# A minibinder interface on N-formylglutamate amidohydrolase

## The starting design

The target is an N-formylglutamate amidohydrolase from the Bacteroidota/Chlorobiota group, possibly one domain of it, and the binder has 77 residues. All structures and binding outcomes here are computational predictions, not measurements.

Target sequence: MKIVLTCEHGGNIIPKEYESLFSNQEAILNSHRGYDLGALDVFKTLEPIADFSKHSITSRLLIELNRSLHHKCLFSEFTQNLSKPEKNKIINQFYKPYRDGIEAEISKYIKQGETVVHISVHSFTPVWKGLQRSVEIGLLYDSRIQKEKQFSKALKLELINQSNYKIRLNQPYLGKSDGFTTYLRKQFPINYIGVEIEINQKFYQNNKMPHILKQTILECLGSFKQKHREYNSEITNKIF

Starting binder: MERENFFIRVIVLREGGRIVFYLILFFDDGEIYVLPFSNKEELKEFVKEVLKLWENGNYEEMKRFLEERLKEQDKEE

A model of the two together, with the target as the first chain:
Amino acid sequence: MKIVLTCEHGGNIIPKEYESLFSNQEAILNSHRGYDLGALDVFKTLEPIADFSKHSITSRLLIELNRSLHHKCLFSEFTQNLSKPEKNKIINQFYKPYRDGIEAEISKYIKQGETVVHISVHSFTPVWKGLQRSVEIGLLYDSRIQKEKQFSKALKLELINQSNYKIRLNQPYLGKSDGFTTYLRKQFPINYIGVEIEINQKFYQNNKMPHILKQTILECLGSFKQKHREYNSEITNKIF
Amino acid sequence: MERENFFIRVIVLREGGRIVFYLILFFDDGEIYVLPFSNKEELKEFVKEVLKLWENGNYEEMKRFLEERLKEQDKEE
Repeated sequence: MKIVLTCEHGGNIIPKEYESLFSNQEAILNSHRGYDLGALDVFKTLEPIADFSKHSITSRLLIELNRSLHHKCLFSEFTQNLSKPEKNKIINQFYKPYRDGIEAEISKYIKQGETVVHISVHSFTPVWKGLQRSVEIGLLYDSRIQKEKQFSKALKLELINQSNYKIRLNQPYLGKSDGFTTYLRKQFPINYIGVEIEINQKFYQNNKMPHILKQTILECLGSFKQKHREYNSEITNKIF
Repeated sequence: MERENFFIRVIVLREGGRIVFYLILFFDDGEIYVLPFSNKEELKEFVKEVLKLWENGNYEEMKRFLEERLKEQDKEE
């Protein structure tokens, strides 16, 4: 089993050549519209358990790395009026290197006979369209894929057993919606497990997520790799 | 013949005023089974059958037994 860790919305950087499109938009770029507040902090804490990790600090307002090339929201209101050649330049410089690099690594592991668990780290705003979201950690997966369902249920149970956080499956969003994990499921129908971890931004403070939250996720994910090798013969005695 | 090694974890939770026993099986090949039980005795009987099949080397039958229980759970959900 290989763990691939990604963070599509880790920062709010606009490349210099596109800065004029975002004049006086510093507040929006610093908001949840510009990136996933605290997600990069969680991603970096989780990196020690990953066999491969990659993140982006380019703002989602330049180009949305977590959408298909044909999605109407691939480009934001700030970039949608760029010419087709300029949009293709952004795709080739930011979108394709990120997504193709991760896809190539996953393909390599699967061709070696490994199962890949892809963890994509995100955060979400606590209030949306006037409604408070009670979910604190969301695990987003495709419920039509049995291996993803079983992995996500097991991870939820581990998180509940080790914390008091409100853990929900397929909240605040559905894991089968358009996105990077949905694309990779189509590319790798066998031996790929894709899960987005969504952390409520209500916990974000001083450019960080809480230490206990990050350590809980790290320990729960780490336990999937360690327990299989150390306790096979002793398990029988513990249950009975 | 190669053994199908696995790890068992039991997590007990209170859901909606009821106690649920979650059996989690982690296989070395990366397969995971999460199976809820409404009472401890039912869980113990199920685990005894899994361990019996495993000890006797009946790994294909063991996996089929797990998958049949998982399919029954999916129908109830």

The binder lays three strands against a largely helical site, with I11, L13, Y22, I24, F26, I32 and V34 covering target residues Q150 to N161, F224 and H228. Its first helix meets the target's tail at T236 and F240, while its C-terminal end reaches target Q146, K149 and K153. Each trial modifies the running best, initially this design, and is compared with it.

## The sheet and the C-terminal end

Trial 1 is I11V/F27I. Binder I11 rests against target L157, E158 and N161, whereas F27 only grazes H228. Computed binding drops sharply, and no reliable pose emerges. Valine may be too short to fill the space at position 11, although F27I could also contribute.

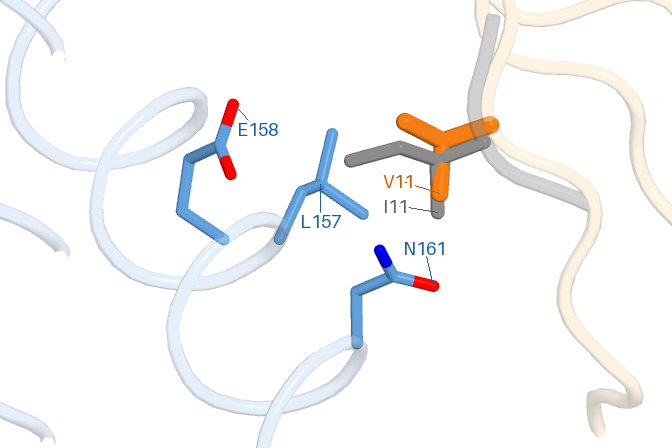
I11V overlaid on the earlier pose near target L157, E158 and N161, with the old side chain gray, the new one orange and target residues blue. Each close-up shows one of several predicted models, with close polar atoms joined by dashes; the discussion ignores those that don't recur across predictions.

Trial 2, L70F/D74V, alters the second helix, where L70 lies against target Q146 and Q150, and D74 hydrogen-bonds to Q146 and forms a salt bridge with K149. The variant is expected to be a much weaker binder. F70 keeps both neighbors, but V74 merely brushes K149. Losing the carboxylate's polar interactions is a plausible cause.

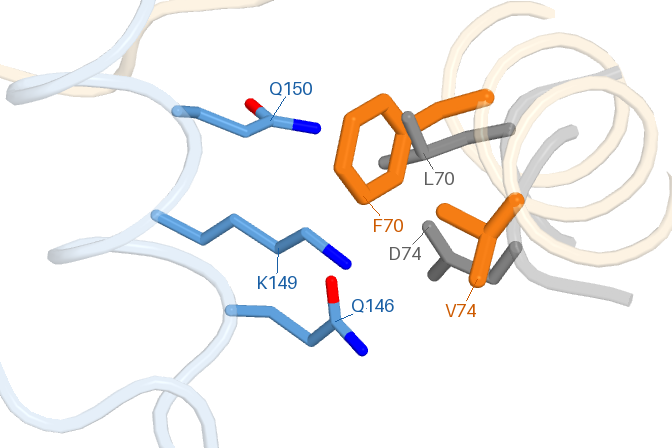
L70F and D74V beside target Q146, K149 and Q150.

Trial 3 makes N5I/E77R. Binder N5 has no stable target contact, and E77 pairs with target K149 and K153. Computed binding goes far down, leaving the placement uncertain. Arginine brings a positive charge toward two lysines, so repulsion is a likely factor.

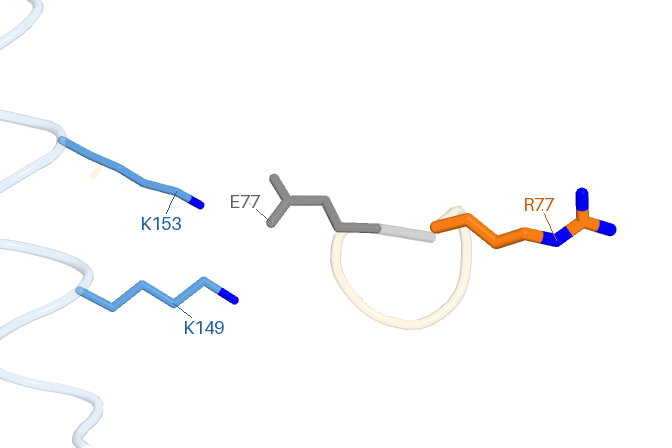
E77R with target K149 and K153.

## The strands facing the target's helices

Trial 4, Y22V/F26L, shrinks two aromatic residues: Y22 touches target L157, and F26 touches F224 and H228. A much weaker binder is expected, with no dependable pose. Removing both rings probably leaves the hydrophobic face underfilled.

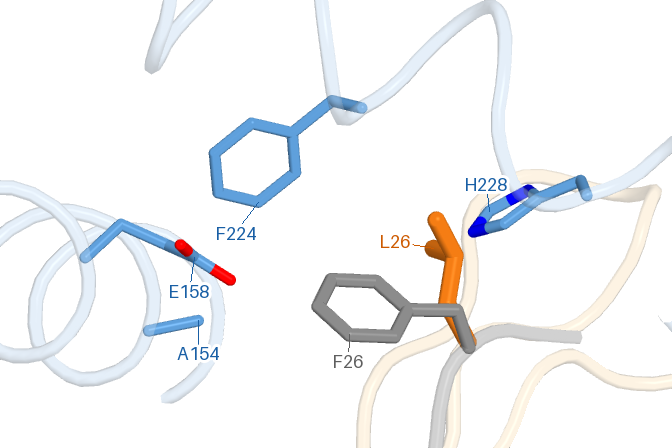
F26L overlaid on the earlier pose among target A154, E158, F224 and H228.

Trial 5 pairs F26Y/V34H. Alongside F26's contacts with target F224 and H228, V34 sits against K153 and A154 and makes a backbone hydrogen bond to Q150. Computed binding falls steeply, and the complex cannot be modelled with confidence. Both substitutions add bulk and polarity where the fit may be too snug for either.

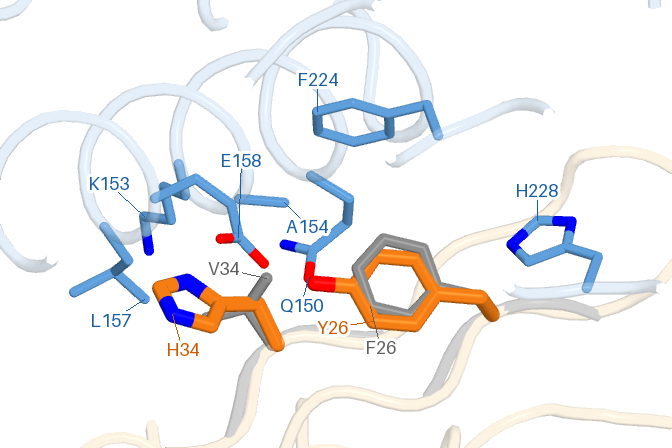
V34H and F26Y overlaid on the earlier pose near target Q150, K153, A154, L157, F224 and H228.

Trial 6, I11M/V34H, combines the same histidine with a replacement for the isoleucine touching target L157, E158 and N161. This too is expected to be a far weaker binder and has no reliable pose. The shared V34H suggests crowding near target A154, but it is never tested alone.

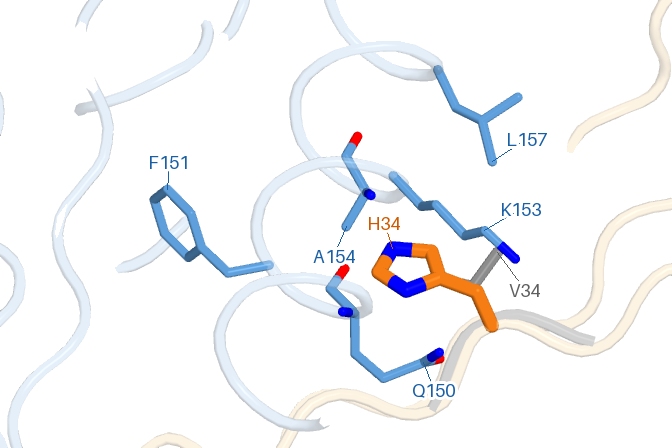
V34H overlaid on the earlier pose beside target Q150, F151, K153, A154 and L157.

Trial 7, F26L/F27L, replaces the ring on target F224 and H228 and its neighbor, which skims H228. Computed binding is essentially unchanged, and the substitutions are not kept. The binder shifts: L26 meets target M1 and F224, and L27 has no steady partner. Binder N5 gains K227 and R229, F7 trades H228 for S223, and I32 loses F224. Leucine can thus serve at position 26, which casts suspicion on Y22V in trial 4.

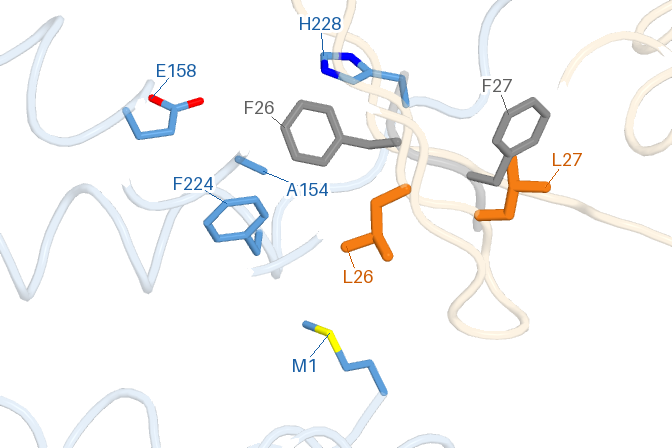
F26L and F27L with target M1, A154, E158, F224 and H228.

Trial 8, L13K/F26D, introduces charges where binder L13 meets target I160 and F26 meets F224 and H228. Computed binding goes down heavily, with no trustworthy pose. The likely cost is stripping water from charged groups to place them against nonpolar surfaces.

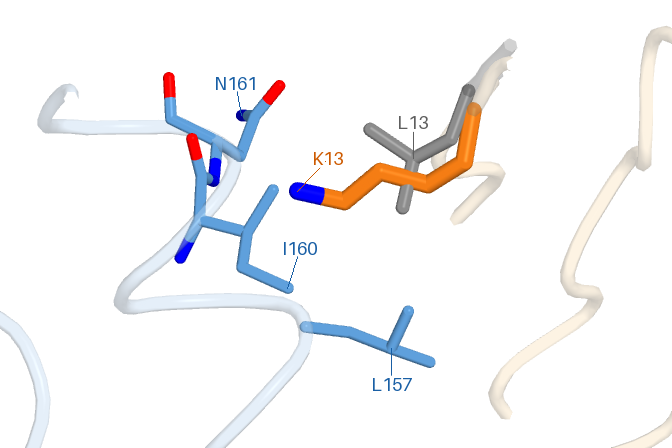
L13K overlaid on the earlier pose near target L157, I160 and N161.

Trial 9 is F7H/V34P. Binder F7 leans on target H228 and Y231, and V34 provides the backbone bond to Q150. The result is expected to be a much weaker binder, and its placement is unresolved. Proline lacks an amide hydrogen and fits poorly in strands, so it may disrupt this edge of the sheet; F7H's share is unknown.

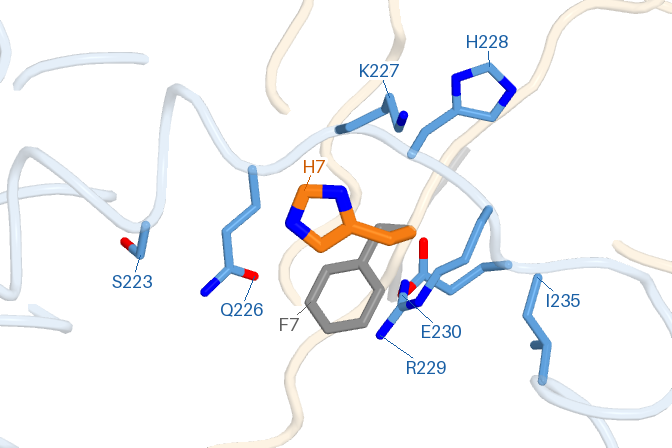
F7H beside target S223, K227, H228, R229 and I235.

## The sheet and the first helix

In trial 10, I11L/L51Y, the original residues contact target L157, E158 and N161 (I11) and T236 (L51). Computed binding holds about level, so the running best stays. L11 retains all three partners, and Y51 meets target N232 and S233. Binder L13 gains N161, while F7 loses H228. Leucine probably substitutes well because it matches isoleucine's volume.

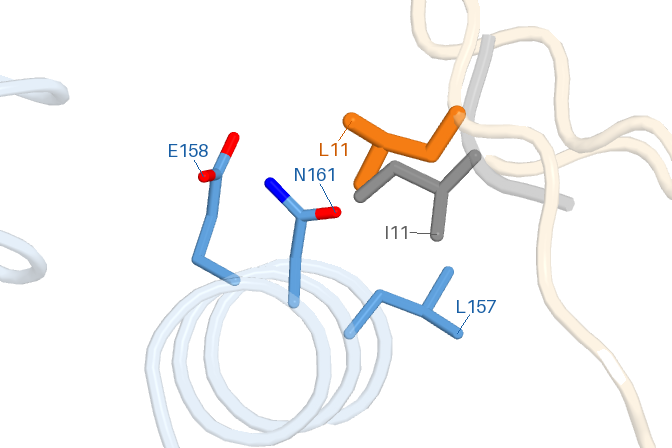
I11L against target L157, E158 and N161.

Trial 11, I32N/E77Q, changes the isoleucine nestled among target Q150, F151 and F224 and the glutamate paired with K149 and K153. Computed binding declines sharply, and no confident placement is found. A polar amide between two phenylalanines and the removal of a complementary charge could each account for this.

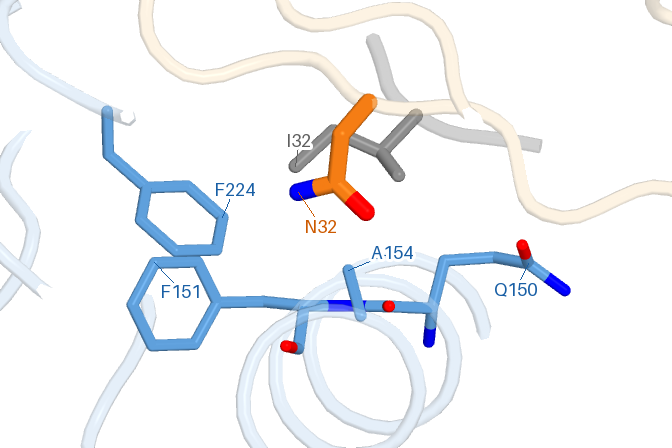
I32N among target Q150, F151, A154 and F224.

Trial 12 is F7Q/V47E, replacing residues that touch target H228 and Y231 (F7) and F240 (V47). The variant is expected to bind about as well and is not carried forward. In a shifted pose, Q7 hydrogen-bonds to target H228 and E234, and E47 to Y231. Binder V10 gains I235, and I11 loses E158. The new polar bonds may offset the lost hydrophobic packing.

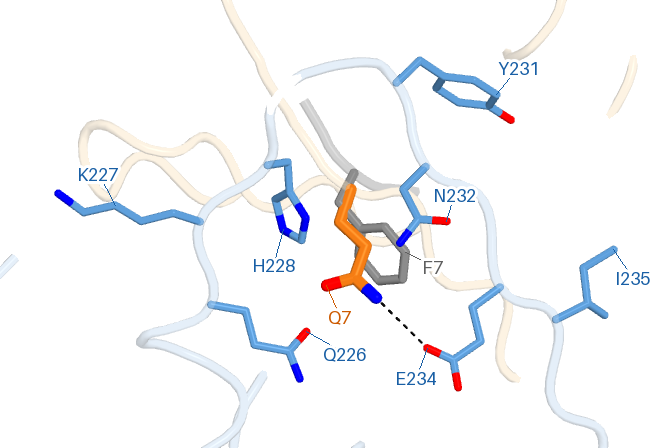
F7Q near target K227, H228, Y231 and E234.

Trial 13, R9E/L51K, alters binder R9, which forms a salt bridge with target E158, and L51, which rests on T236. Computed binding goes up, and this becomes the running best. The contacts do not explain the gain: E9 sits near the like-charged E158, K51 only grazes T236 and N237, and binder F7 loses H228. Neither substitution can be credited separately.

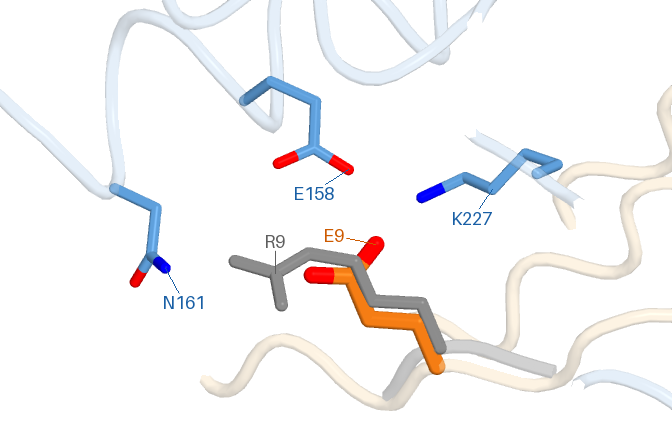
R9E with target E158, N161 and K227.

## The rim of the interface

Trial 14 adds F7Q/K75A to the R9E/L51K design. Here F7 lies against target K227, Y231 and N232, while K75 makes no lasting contact. The variant is expected to be a weaker binder. Q7 scarcely reaches K227, A75 has no steady partner, and binder I32 loses Q150. Unlike in trial 12, glutamine finds no hydrogen bonds to compensate for the ring, which may explain the difference.

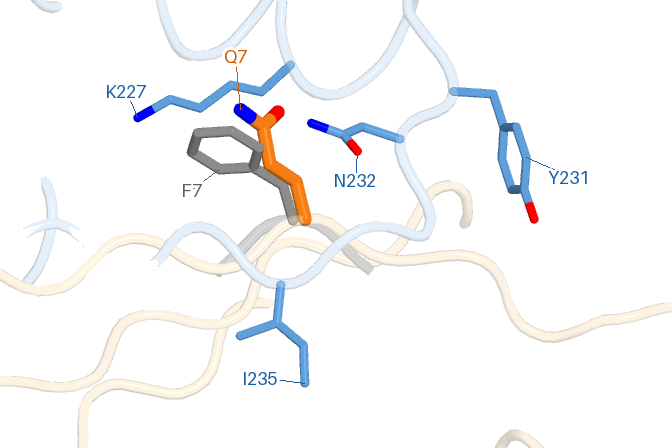
F7Q beside target K227, Y231, N232 and I235.

Trial 15 is D28S/E31D, at binder residues that lightly touch target H228 and K147, respectively. Computed binding rises, and both substitutions join the running best. S28 still just brushes H228, but D31 forms a salt bridge with K147. Binder F26 and I32 gain contact with H228, and W54 with Y231. The shorter acid may present its charge better, though S28 could also help the sheet settle.

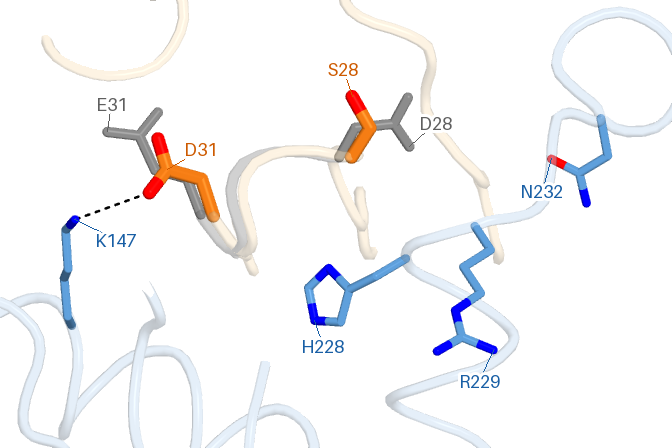
D28S and E31D with target K147, H228, R229 and N232.

Trial 16 applies F7Q/D74E to that design, where F7 contacts target K227 and N232, and D74 bonds to Q146 and K149. A far weaker binder is expected, without a reliable pose. Glutamate preserves the charge, but its extra length may misalign the polar contacts, compounding the loss of the F7 ring.

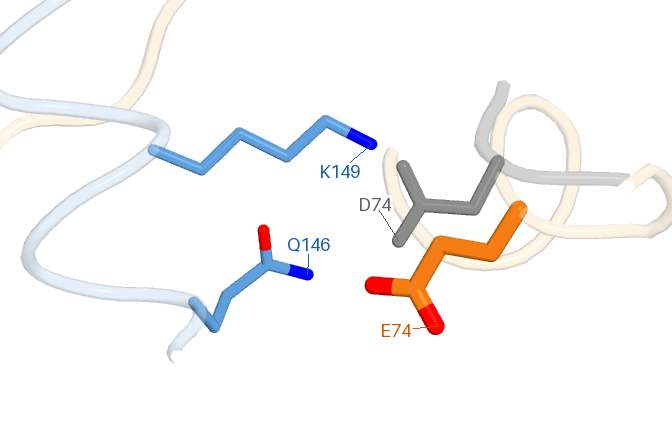
D74E overlaid on the earlier pose beside target Q146 and K149.

## The final design and the target's preferences

The overall best is the trial 15 design, carrying R9E/D28S/E31D/L51K.

Final binder: MERENFFIEVIVLREGGRIVFYLILFFSDGDIYVLPFSNKEELKEFVKEVKKLWENGNYEEMKRFLEERLKEQDKEE

It is expected to be a much stronger binder than the start, and its modelled interface is confident. In this model, E9 forms a salt bridge with target K227 despite remaining near E158, and K51 pairs with target E234.

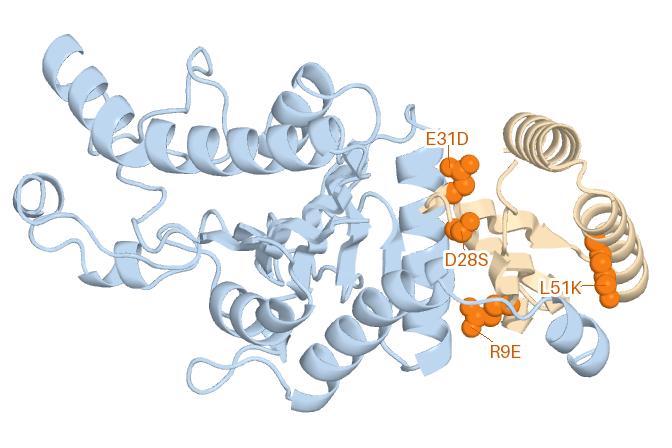
The final complex, with the target pale blue, the binder pale orange and side chains that differ from the start as orange spheres.

Because every trial pairs two substitutions, single-position preferences are inferences. The predictions favor a largely hydrophobic sheet over target F151, A154, L157, I160 and F224. That means isoleucine or leucine at binder position 11, L13, Y22, I24, phenylalanine or possibly leucine at 26, I32, and a compact V34 with its backbone bond to Q150. Phenylalanine is the safer choice at 7, although glutamine is tolerated in one setting.

Around this core, the predictions favor acids at binder positions 31, 74 and 77, facing target K147, K149 and K153, with aspartate preferred at 31 and 74. They also favor E9 together with K51, and S28 alongside D31. They disfavor charged or polar groups in the core, shortening positions 11 or 22 to valine, histidine or proline at 34, and removing or reversing the C-terminal negative charges.